# Fitting a nanobody to a YdhG-like protein

The target is a YdhG-like domain-containing protein from Dyadobacter, possibly a single domain of it.

Target sequence: MRDIDRYFMEKPEPARSCLVALRHLILSFDPQIREDWQYKMPFYKLGPKRLCYLWTEKKAGTPYLGIVDGYLLDHPLLLAEKRSRMKILLINPAEDLPLETIHEILEKARANLRIQ

Its site spans two helices and the loops beside them, mixing hydrophobic and polar side chains. The binder is a 121-residue nanobody with three variable loops, CDR1 to CDR3, numbered sequentially rather than by an antibody scheme.

Starting design: QVQLQESGGGLVQAGGSLRLSCAASRSISEFYSMNWYRQPPGMQRELVATIINTGSANYADSVKGRFTISRDRARNTVYLQMNSLKPEDTGVYYCNAIRRSSRPAAVDEYWGQGTQVTVSS

Predicted complex (target, then binder):
């Protein structure tokens, strides 16, 4: 069993179902995306460039979508907090997935990578 | 429950064309995305084309410019037009759909049974 598969399988609910859903949404967003296991986290890449990653908050375990070059992207729901480069979209596992917001953020992040 | 049924596969000469269909048992307006995957002989399943509910489509590099994904809402059907086929396009093609789940923070994923495409040289 690959380490990345173990990561998703070992998460407690409700975070597990949420992270699995986010994984599917990212991979189906663009056929050119490749999943990779980096820094013991799931990363999603377009060619050599990292687009986003999936993780959970340390304190509450809240799942989130991390945007690697978040500093290049403004969105009301993307949070920098103390991060200088990355931004995150927190996902409330007790609510419906914000599919349109996730798609919008991924589109903007992909566009920023293609400019570089 | 959602059922997806692929059709239109077959044997075709290199350079030829095929149109795959994926009929859904529910309105395709219920899906956030509909997708075509393929599994070449002895290889892992790979995403080749996706279309989301807004109509935006994306393609794998290996098929871009040759394949076109489209929808017919009246027939609850998604198509994959495959032109300029190559032997490396050989495989089982699967229709896939993603819909918002009734469970919080989740999606439902549905798969068809697949249709064989064989491209001879």
């Amino acid at each position: 069993m690959r380490d990345i598969d173990r990561y998703f399988m070992e998460k407690p609910e409700p975070a597990r179902s949420c992270l699995v859903a986010l994984r599917h949404l990212i991979l189906s967003f663009d056929p050119q995306i490749r999943e990779d296991w980096q820094y013991k986290m799931p990363f999603y890449k377009l060619g050599p460039k990292r687009l986003c990653y999936l993780w959970t908050e340390k304190k509450a375990g809240t799942p989130y979508l991390g945007i690697v070059d978040g500093y290049l992207l403004d969105h009301p729901l993307l949070l920098a907090e103390k991060r200088s480069r990355m931004k995150i979209l927190l996902i409330n596992p007790a609510e419906d997935l914000p599919l349109e917001t996730i798609h919008e953020i991924l589109e903007k992040a992909r566009a920023n990578l293609r400019i570089q | 429950q959602v059922q997806l049924q692929e059709s239109g596969g077959g044997l075709v000469q290199a350079g030829g064309s095929l149109r795959l269909s994926c009929a859904a048992s529910r309105s395709i307006s219920e899906f956030y995305s509909m997708n075509w995957y393929r599994q070449p002989p002895g290889m892992q399943r790979e995403l080749v084309a996706t279309i989301i509910n807004t109509g935006s489509a994306n393609y794998a590099d290996s098929v871009k410019g040759r394949f076109t994904i489209s929808r017919d809402r009246a027939r609850n059907t998604v198509y994959l037009q495959m032109n300029s086929l190559k032997p490396e396009d050989t495989g089982v093609y699967y229709c896939n759909a993603i819909r918002r789940s009734s469970r919080p923070a989740a999606v439902d994923e549905y798969w068809g049974q697949g249709t064989q495409v064989t491209v001879s040289s």

All structures and binding effects here are computed, and none is measured. Each mutant is made from the best design so far, called the template, and compared with it. Mutations are always in the binder.

## 1. Ser33Asn and Thr50Arg

What happens with Ser33Asn in CDR1 and Thr50Arg in CDR2?

Prediction: Computed binding goes down sharply. In the template, Ser33 only grazes target Ser28, while Thr50 hydrogen-bonds to that residue's backbone and rests against target Pro31. The mutant has no reliable placement on the target. A long, charged arginine may not fit where threonine does, but either mutation could be responsible.

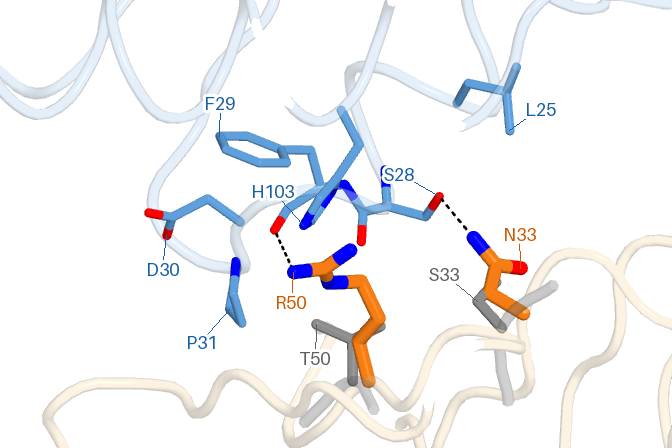
Thr50Arg and Ser33Asn near target Ser28 and Pro31, with old side chains gray, new ones orange and target residues blue. Throughout, dashed lines are the polar contacts of just the one model drawn; a bond that most other predictions lack is treated as absent in the text.

## 2. Thr50Ser and Pro104Leu

How does Thr50Ser fare together with Pro104Leu in CDR3?

Prediction: Computed binding goes down, and the docking becomes uncertain. Serine keeps threonine's hydroxyl but lacks its methyl group, which may help it meet target Pro31. Leucine replaces a rigid ring lying against target Ala94 and Glu95. This mutant cannot separate the two effects.

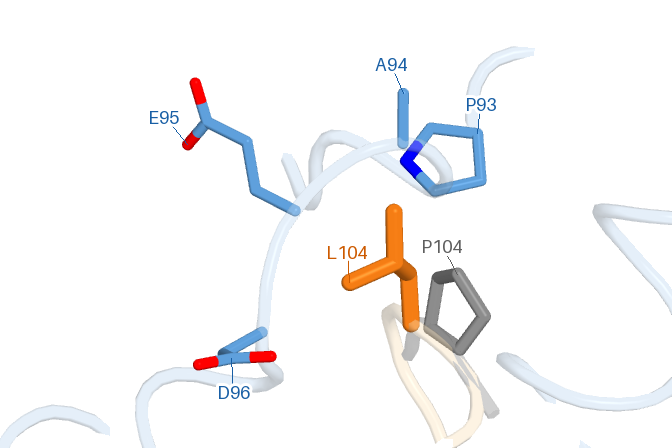
Pro104Leu beside target Ala94, Glu95 and Asp96.

## 3. Ile52Tyr

What does Ile52Tyr do in CDR2?

Prediction: The mutation sends computed binding far down. Ile52 presses against His103 on a target helix, whereas the tyrosine mutant finds no convincing position. The larger ring and its hydroxyl may be too much for this space.

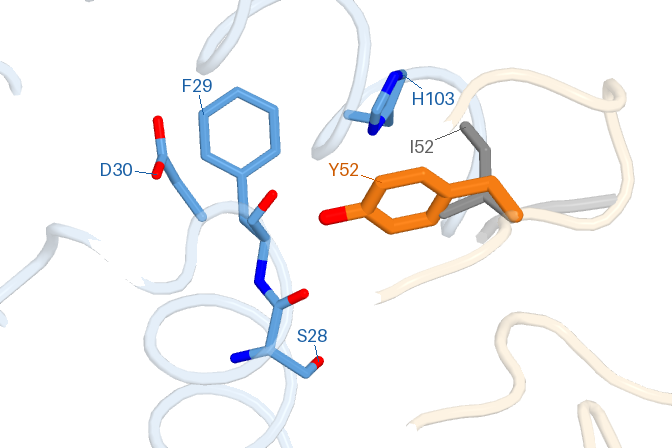
Ile52Tyr, overlaid on the earlier design's pose, near target Phe29 and His103.

## 4. Asn58Tyr

What follows from Asn58Tyr, also in CDR2?

Prediction: Computed binding goes down steeply. On the target, Asn58 hydrogen-bonds to the Phe29 backbone and to Arg110, and touches Asp30 and Pro31. Its compact amide can both donate and accept hydrogen bonds. Tyrosine probably cannot reproduce that geometry, and the model no longer settles on a complex.

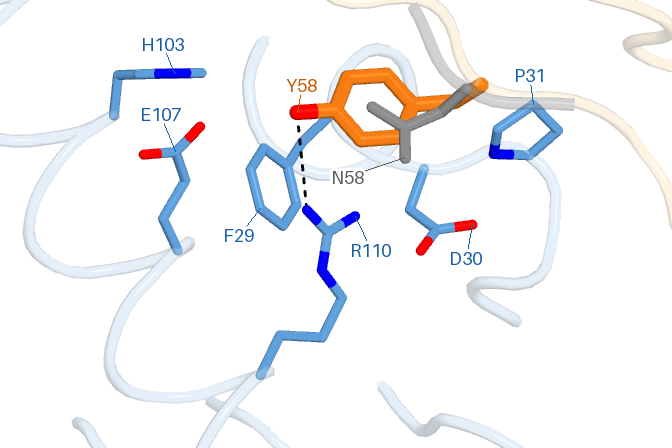
Asn58Tyr among target Phe29, Asp30, Pro31 and Arg110.

## 5. Ala106Val

How does CDR3 respond to Ala106Val?

Prediction: Down goes computed binding. Ala106 only brushes target Ala21 and Leu97, and with valine the binder's position is unclear. Those light contacts do little to explain the loss, although a branched side chain could crowd or reshape the loop.

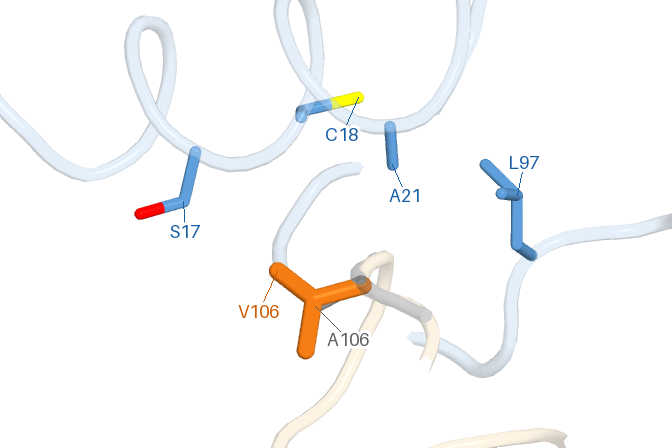
Ala106Val near target Ala21 and Leu97.

## 6. Arg100Gln and Ala105Gly

What comes of pairing Arg100Gln and Ala105Gly in CDR3?

Prediction: Computed binding goes up, and this mutant becomes the template. Arg100 lies against target Leu99 and forms a salt bridge with target Glu100. Glutamine gives up the bridge but keeps Leu99, meets target Asp96 and hydrogen-bonds to the backbone of target Leu97.

Gly105 loses alanine's packing against target Cys18, Pro93 and Leu97, yet keeps the backbone hydrogen bond to Glu95 and adds another to Cys18. Elsewhere, binder Arg103 bonds to target Ser17, while Thr50 slips off Pro31. The loop may now sit more snugly, though neither mutation can be credited alone.

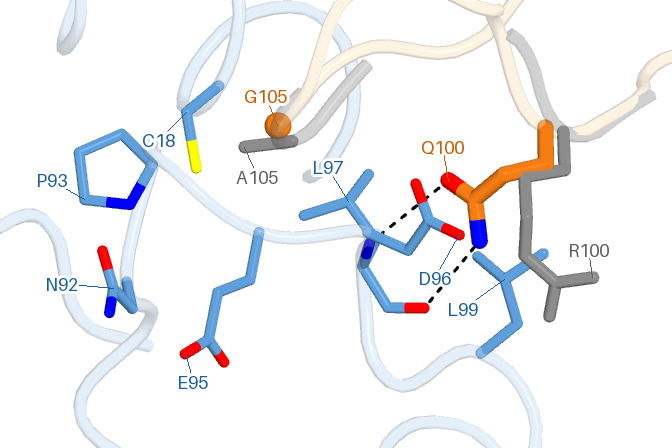
Ala105Gly and Arg100Gln with target Cys18, Glu95, Asp96, Leu97 and Leu99.

## 7. Arg103His and Pro104Leu

What do Arg103His and Pro104Leu change in CDR3?

Prediction: Computed binding stays about level, so the template is kept. Histidine loses arginine's hydrogen bond to target Ser17. Leucine retains proline's contacts with target Ala94 and Glu95 and also reaches Asp96, while binder Thr50 and Asn58 regain target Pro31. Leucine's acceptance here casts suspicion on Thr50Ser in mutant 2, although the template differs.

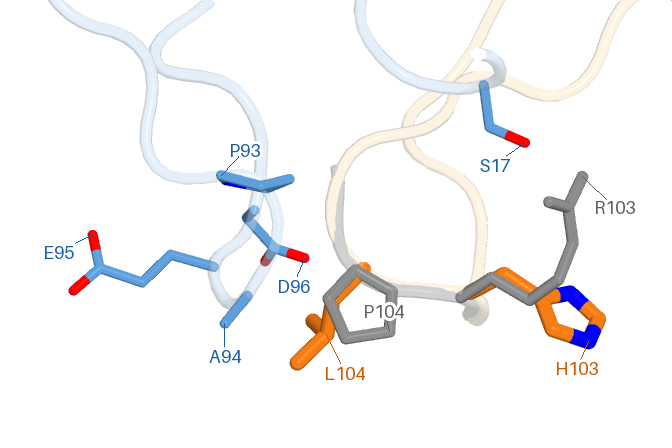
Pro104Leu and Arg103His near target Ser17, Ala94, Glu95 and Asp96.

## 8. Thr50Lys

What is the effect of Thr50Lys alone?

Prediction: Computed binding goes down a long way, with no trustworthy docking. Lysine removes the short hydroxyl side chain that bonds to the backbone of target Ser28. Considered alongside the arginine and serine mutants, this suggests that both threonine's size and its chemistry matter.

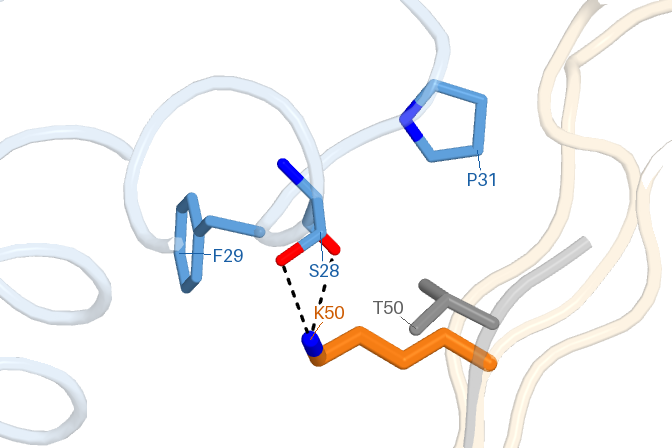
Thr50Lys beside target Ser28, Phe29 and Pro31.

## 9. Gly105Tyr

Where does Gly105Tyr take the design?

Prediction: It drives computed binding far down. Tyrosine touches target Pro14, Cys18, Pro93 and Leu97 and keeps the backbone bond to Glu95, but loses the one to Cys18. Binder Pro104 also leaves target Ala94 and Glu95, and Arg103 releases Ser17. The ring seems to win its contacts by displacing the surrounding loop.

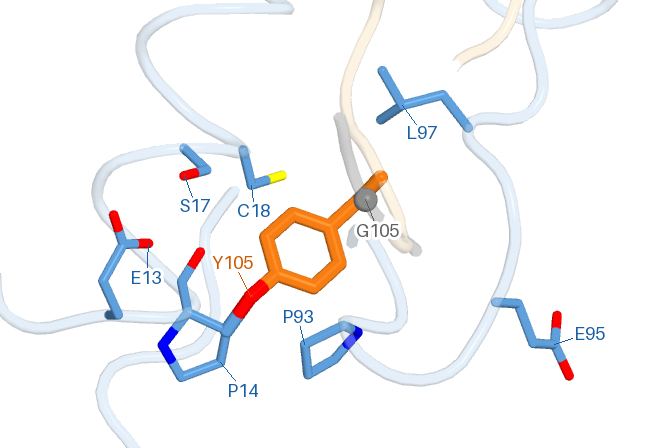
Gly105Tyr among target Pro14, Cys18, Pro93, Glu95 and Leu97.

## 10. Glu109Leu

What about Glu109Leu, late in CDR3?

Prediction: Computed binding goes up greatly, making this mutant the template. Glutamate scarcely reaches target His24, whereas leucine packs against it. A hydrophobic side chain can plausibly cover the histidine ring without the cost of stripping water from a charge. Binder Thr50 also returns to target Pro31, and framework Asp61 gains a hydrogen bond through its backbone to target Gln32.

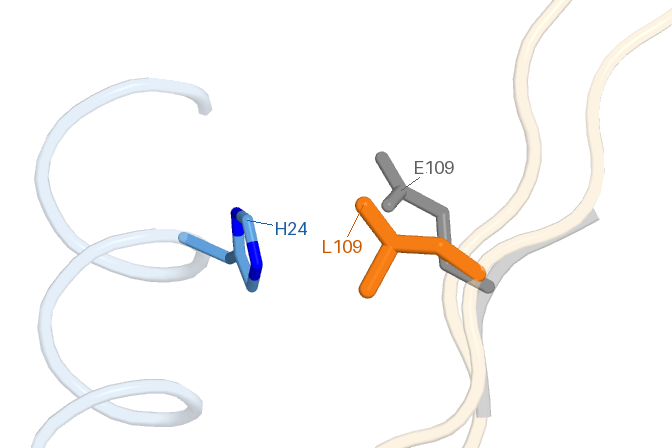
Glu109Leu beside target His24.

## 11. Asn35Val

How does Asn35Val in CDR1 compare?

Prediction: Computed binding goes down heavily. Both side chains merely skim target Ser28, so direct contact does not explain the drop. Farther off, binder Asp61 loses its backbone bond to target Gln32, and Gln100 stops packing against target Leu97. Asparagine may help hold the binding surface in shape.

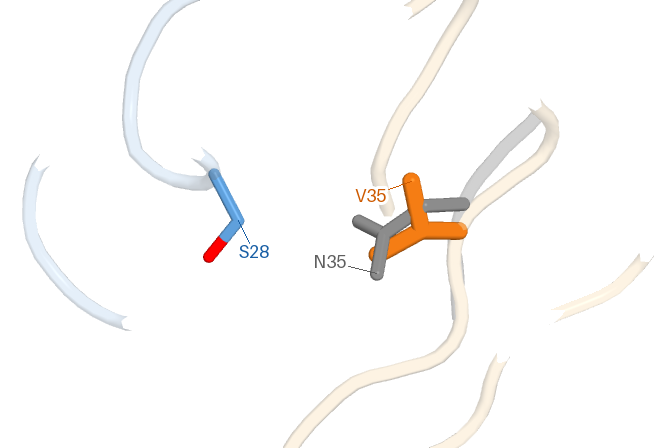
Asn35Val near target Ser28.

## 12. Arg103His

What does Arg103His do on its own?

Prediction: Computed binding hardly moves, and the mutation is not kept. In this template, Arg103 has no lasting contact with the target, and histidine makes none either. Binder Thr50 loses its packing on target Pro31, at no evident cost.

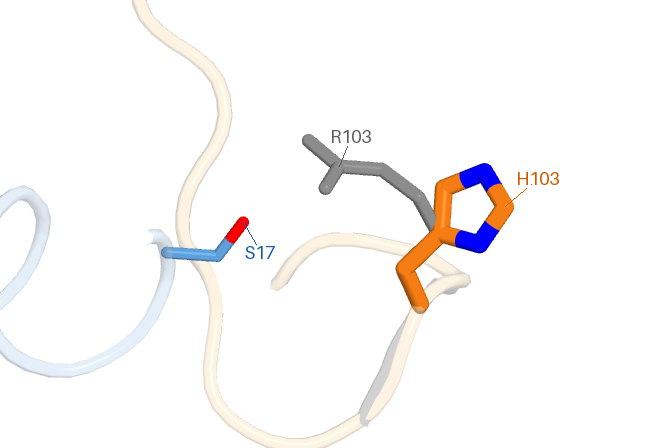
Arg103His near target Ser17.

## 13. Asn35Tyr

What happens with Asn35Tyr?

Prediction: This mutation takes computed binding down. Unlike asparagine, tyrosine both packs against and hydrogen-bonds to target Ser28, but binder Thr50 loses its bond to that residue's backbone. Binder Tyr32 trades target Leu25 for Glu100, Gln100 loses its packing on Leu97, and Gly105 gains a backbone bond to Pro93. As with valine, distant contacts shift, suggesting that Asn35 supports the overall fit.

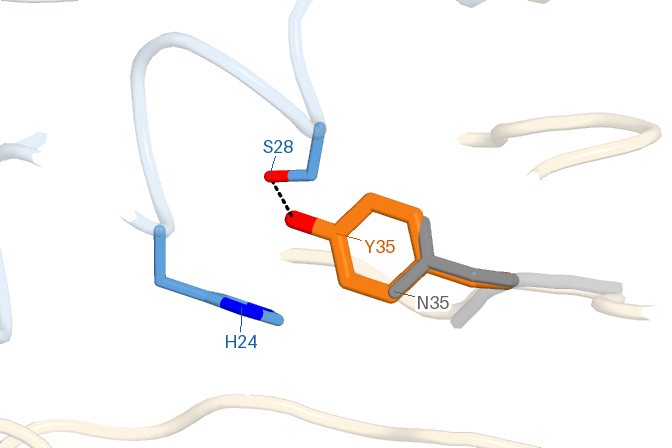
Asn35Tyr with target His24 and Ser28.

## 14. Asn58His and Ser101Pro

How do Asn58His in CDR2 and Ser101Pro in CDR3 act together?

Prediction: Computed binding goes down markedly, and the model cannot place the binder with confidence. Histidine, like tyrosine earlier, replaces the amide linking the target's Phe29 backbone and Arg110. Ser101 makes only glancing contact with target Asp96, but proline would constrain the loop. Either change could cause the loss.

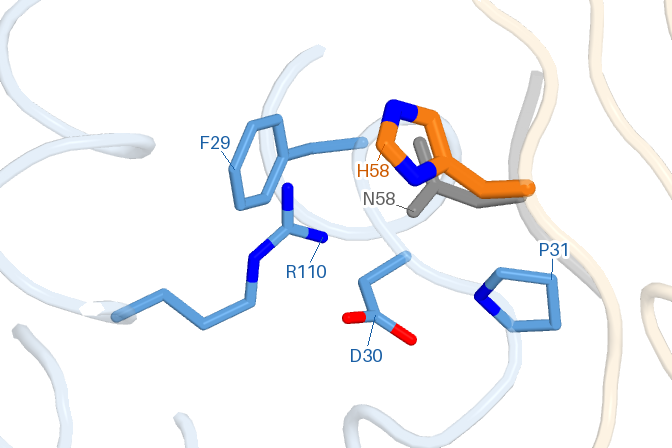
Asn58His near target Phe29, Pro31 and Arg110.

## 15. Ser102Arg

What is the effect of Ser102Arg in CDR3?

Prediction: Computed binding is essentially unchanged, and the template stands. Neither residue holds a persistent contact with the target, so the added length and charge probably face solvent.

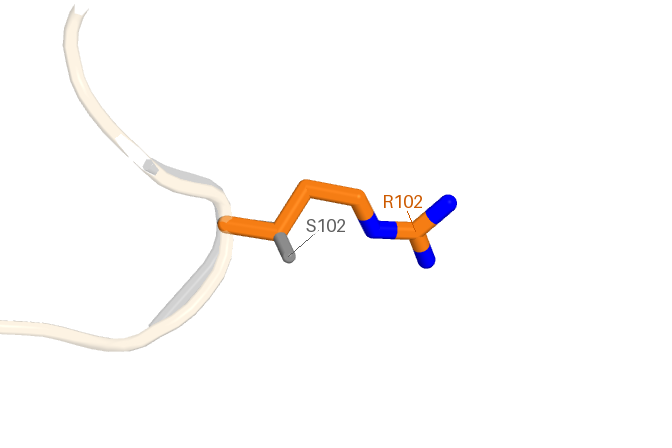
Ser102Arg, with no target residue close enough to be drawn.

## 16. Arg103Ser

What does Arg103Ser change?

Prediction: Computed binding holds steady, and the template again stays. Serine, like arginine and histidine here, forms no stable contact with the target. The earlier bond to target Ser17 appears dispensable.

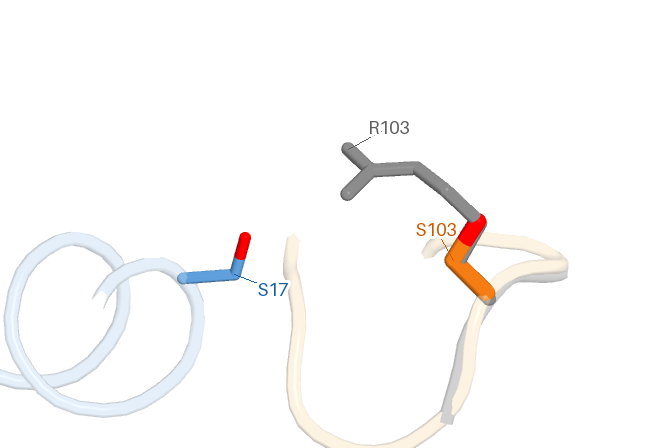
Arg103Ser near target Ser17.

## What this target wants from a binder

The best design is mutant 10, carrying Arg100Gln, Ala105Gly and Glu109Leu. Its computed binding is far above that of the starting design, and its interface is modelled with confidence.

Final design: QVQLQESGGGLVQAGGSLRLSCAASRSISEFYSMNWYRQPPGMQRELVATIINTGSANYADSVKGRFTISRDRARNTVYLQMNSLKPEDTGVYYCNAIRQSSRPGAVDLYWGQGTQVTVSS

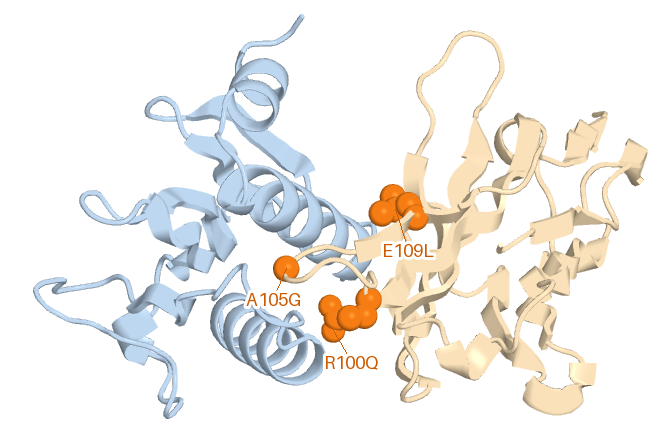
The final complex, with the target pale blue, the binder pale orange and side chains that differ from the start as orange spheres.

In CDR2, the predictions favor compact side chains: Thr50 bonding to the backbone of target Ser28, Ile52 against target His103, and Asn58 bridging target Phe29 and Arg110. Binder Tyr32 covers target Leu25 and Leu99, while framework Leu47 and Asp61 meet target Pro31 and Gln32, respectively, though these three positions go untested.

In CDR3, they favor hydrophobic Leu109 on target His24, the clearest gain from a single mutation. They also favor neutral Gln100 paired with tiny Gly105, which bond to the backbone of the target loop at Leu97 and Glu95. Binder positions 102 and 103 tolerate the changes tried, and 104 appears to accept proline or leucine.

The predictions argue against long, positively charged side chains at binder position 50, tyrosine at 52, 58 or 105, and replacing the lightly touching Asn35 or Ala106. A new contact does not seem worth having when it unsettles the ones around it.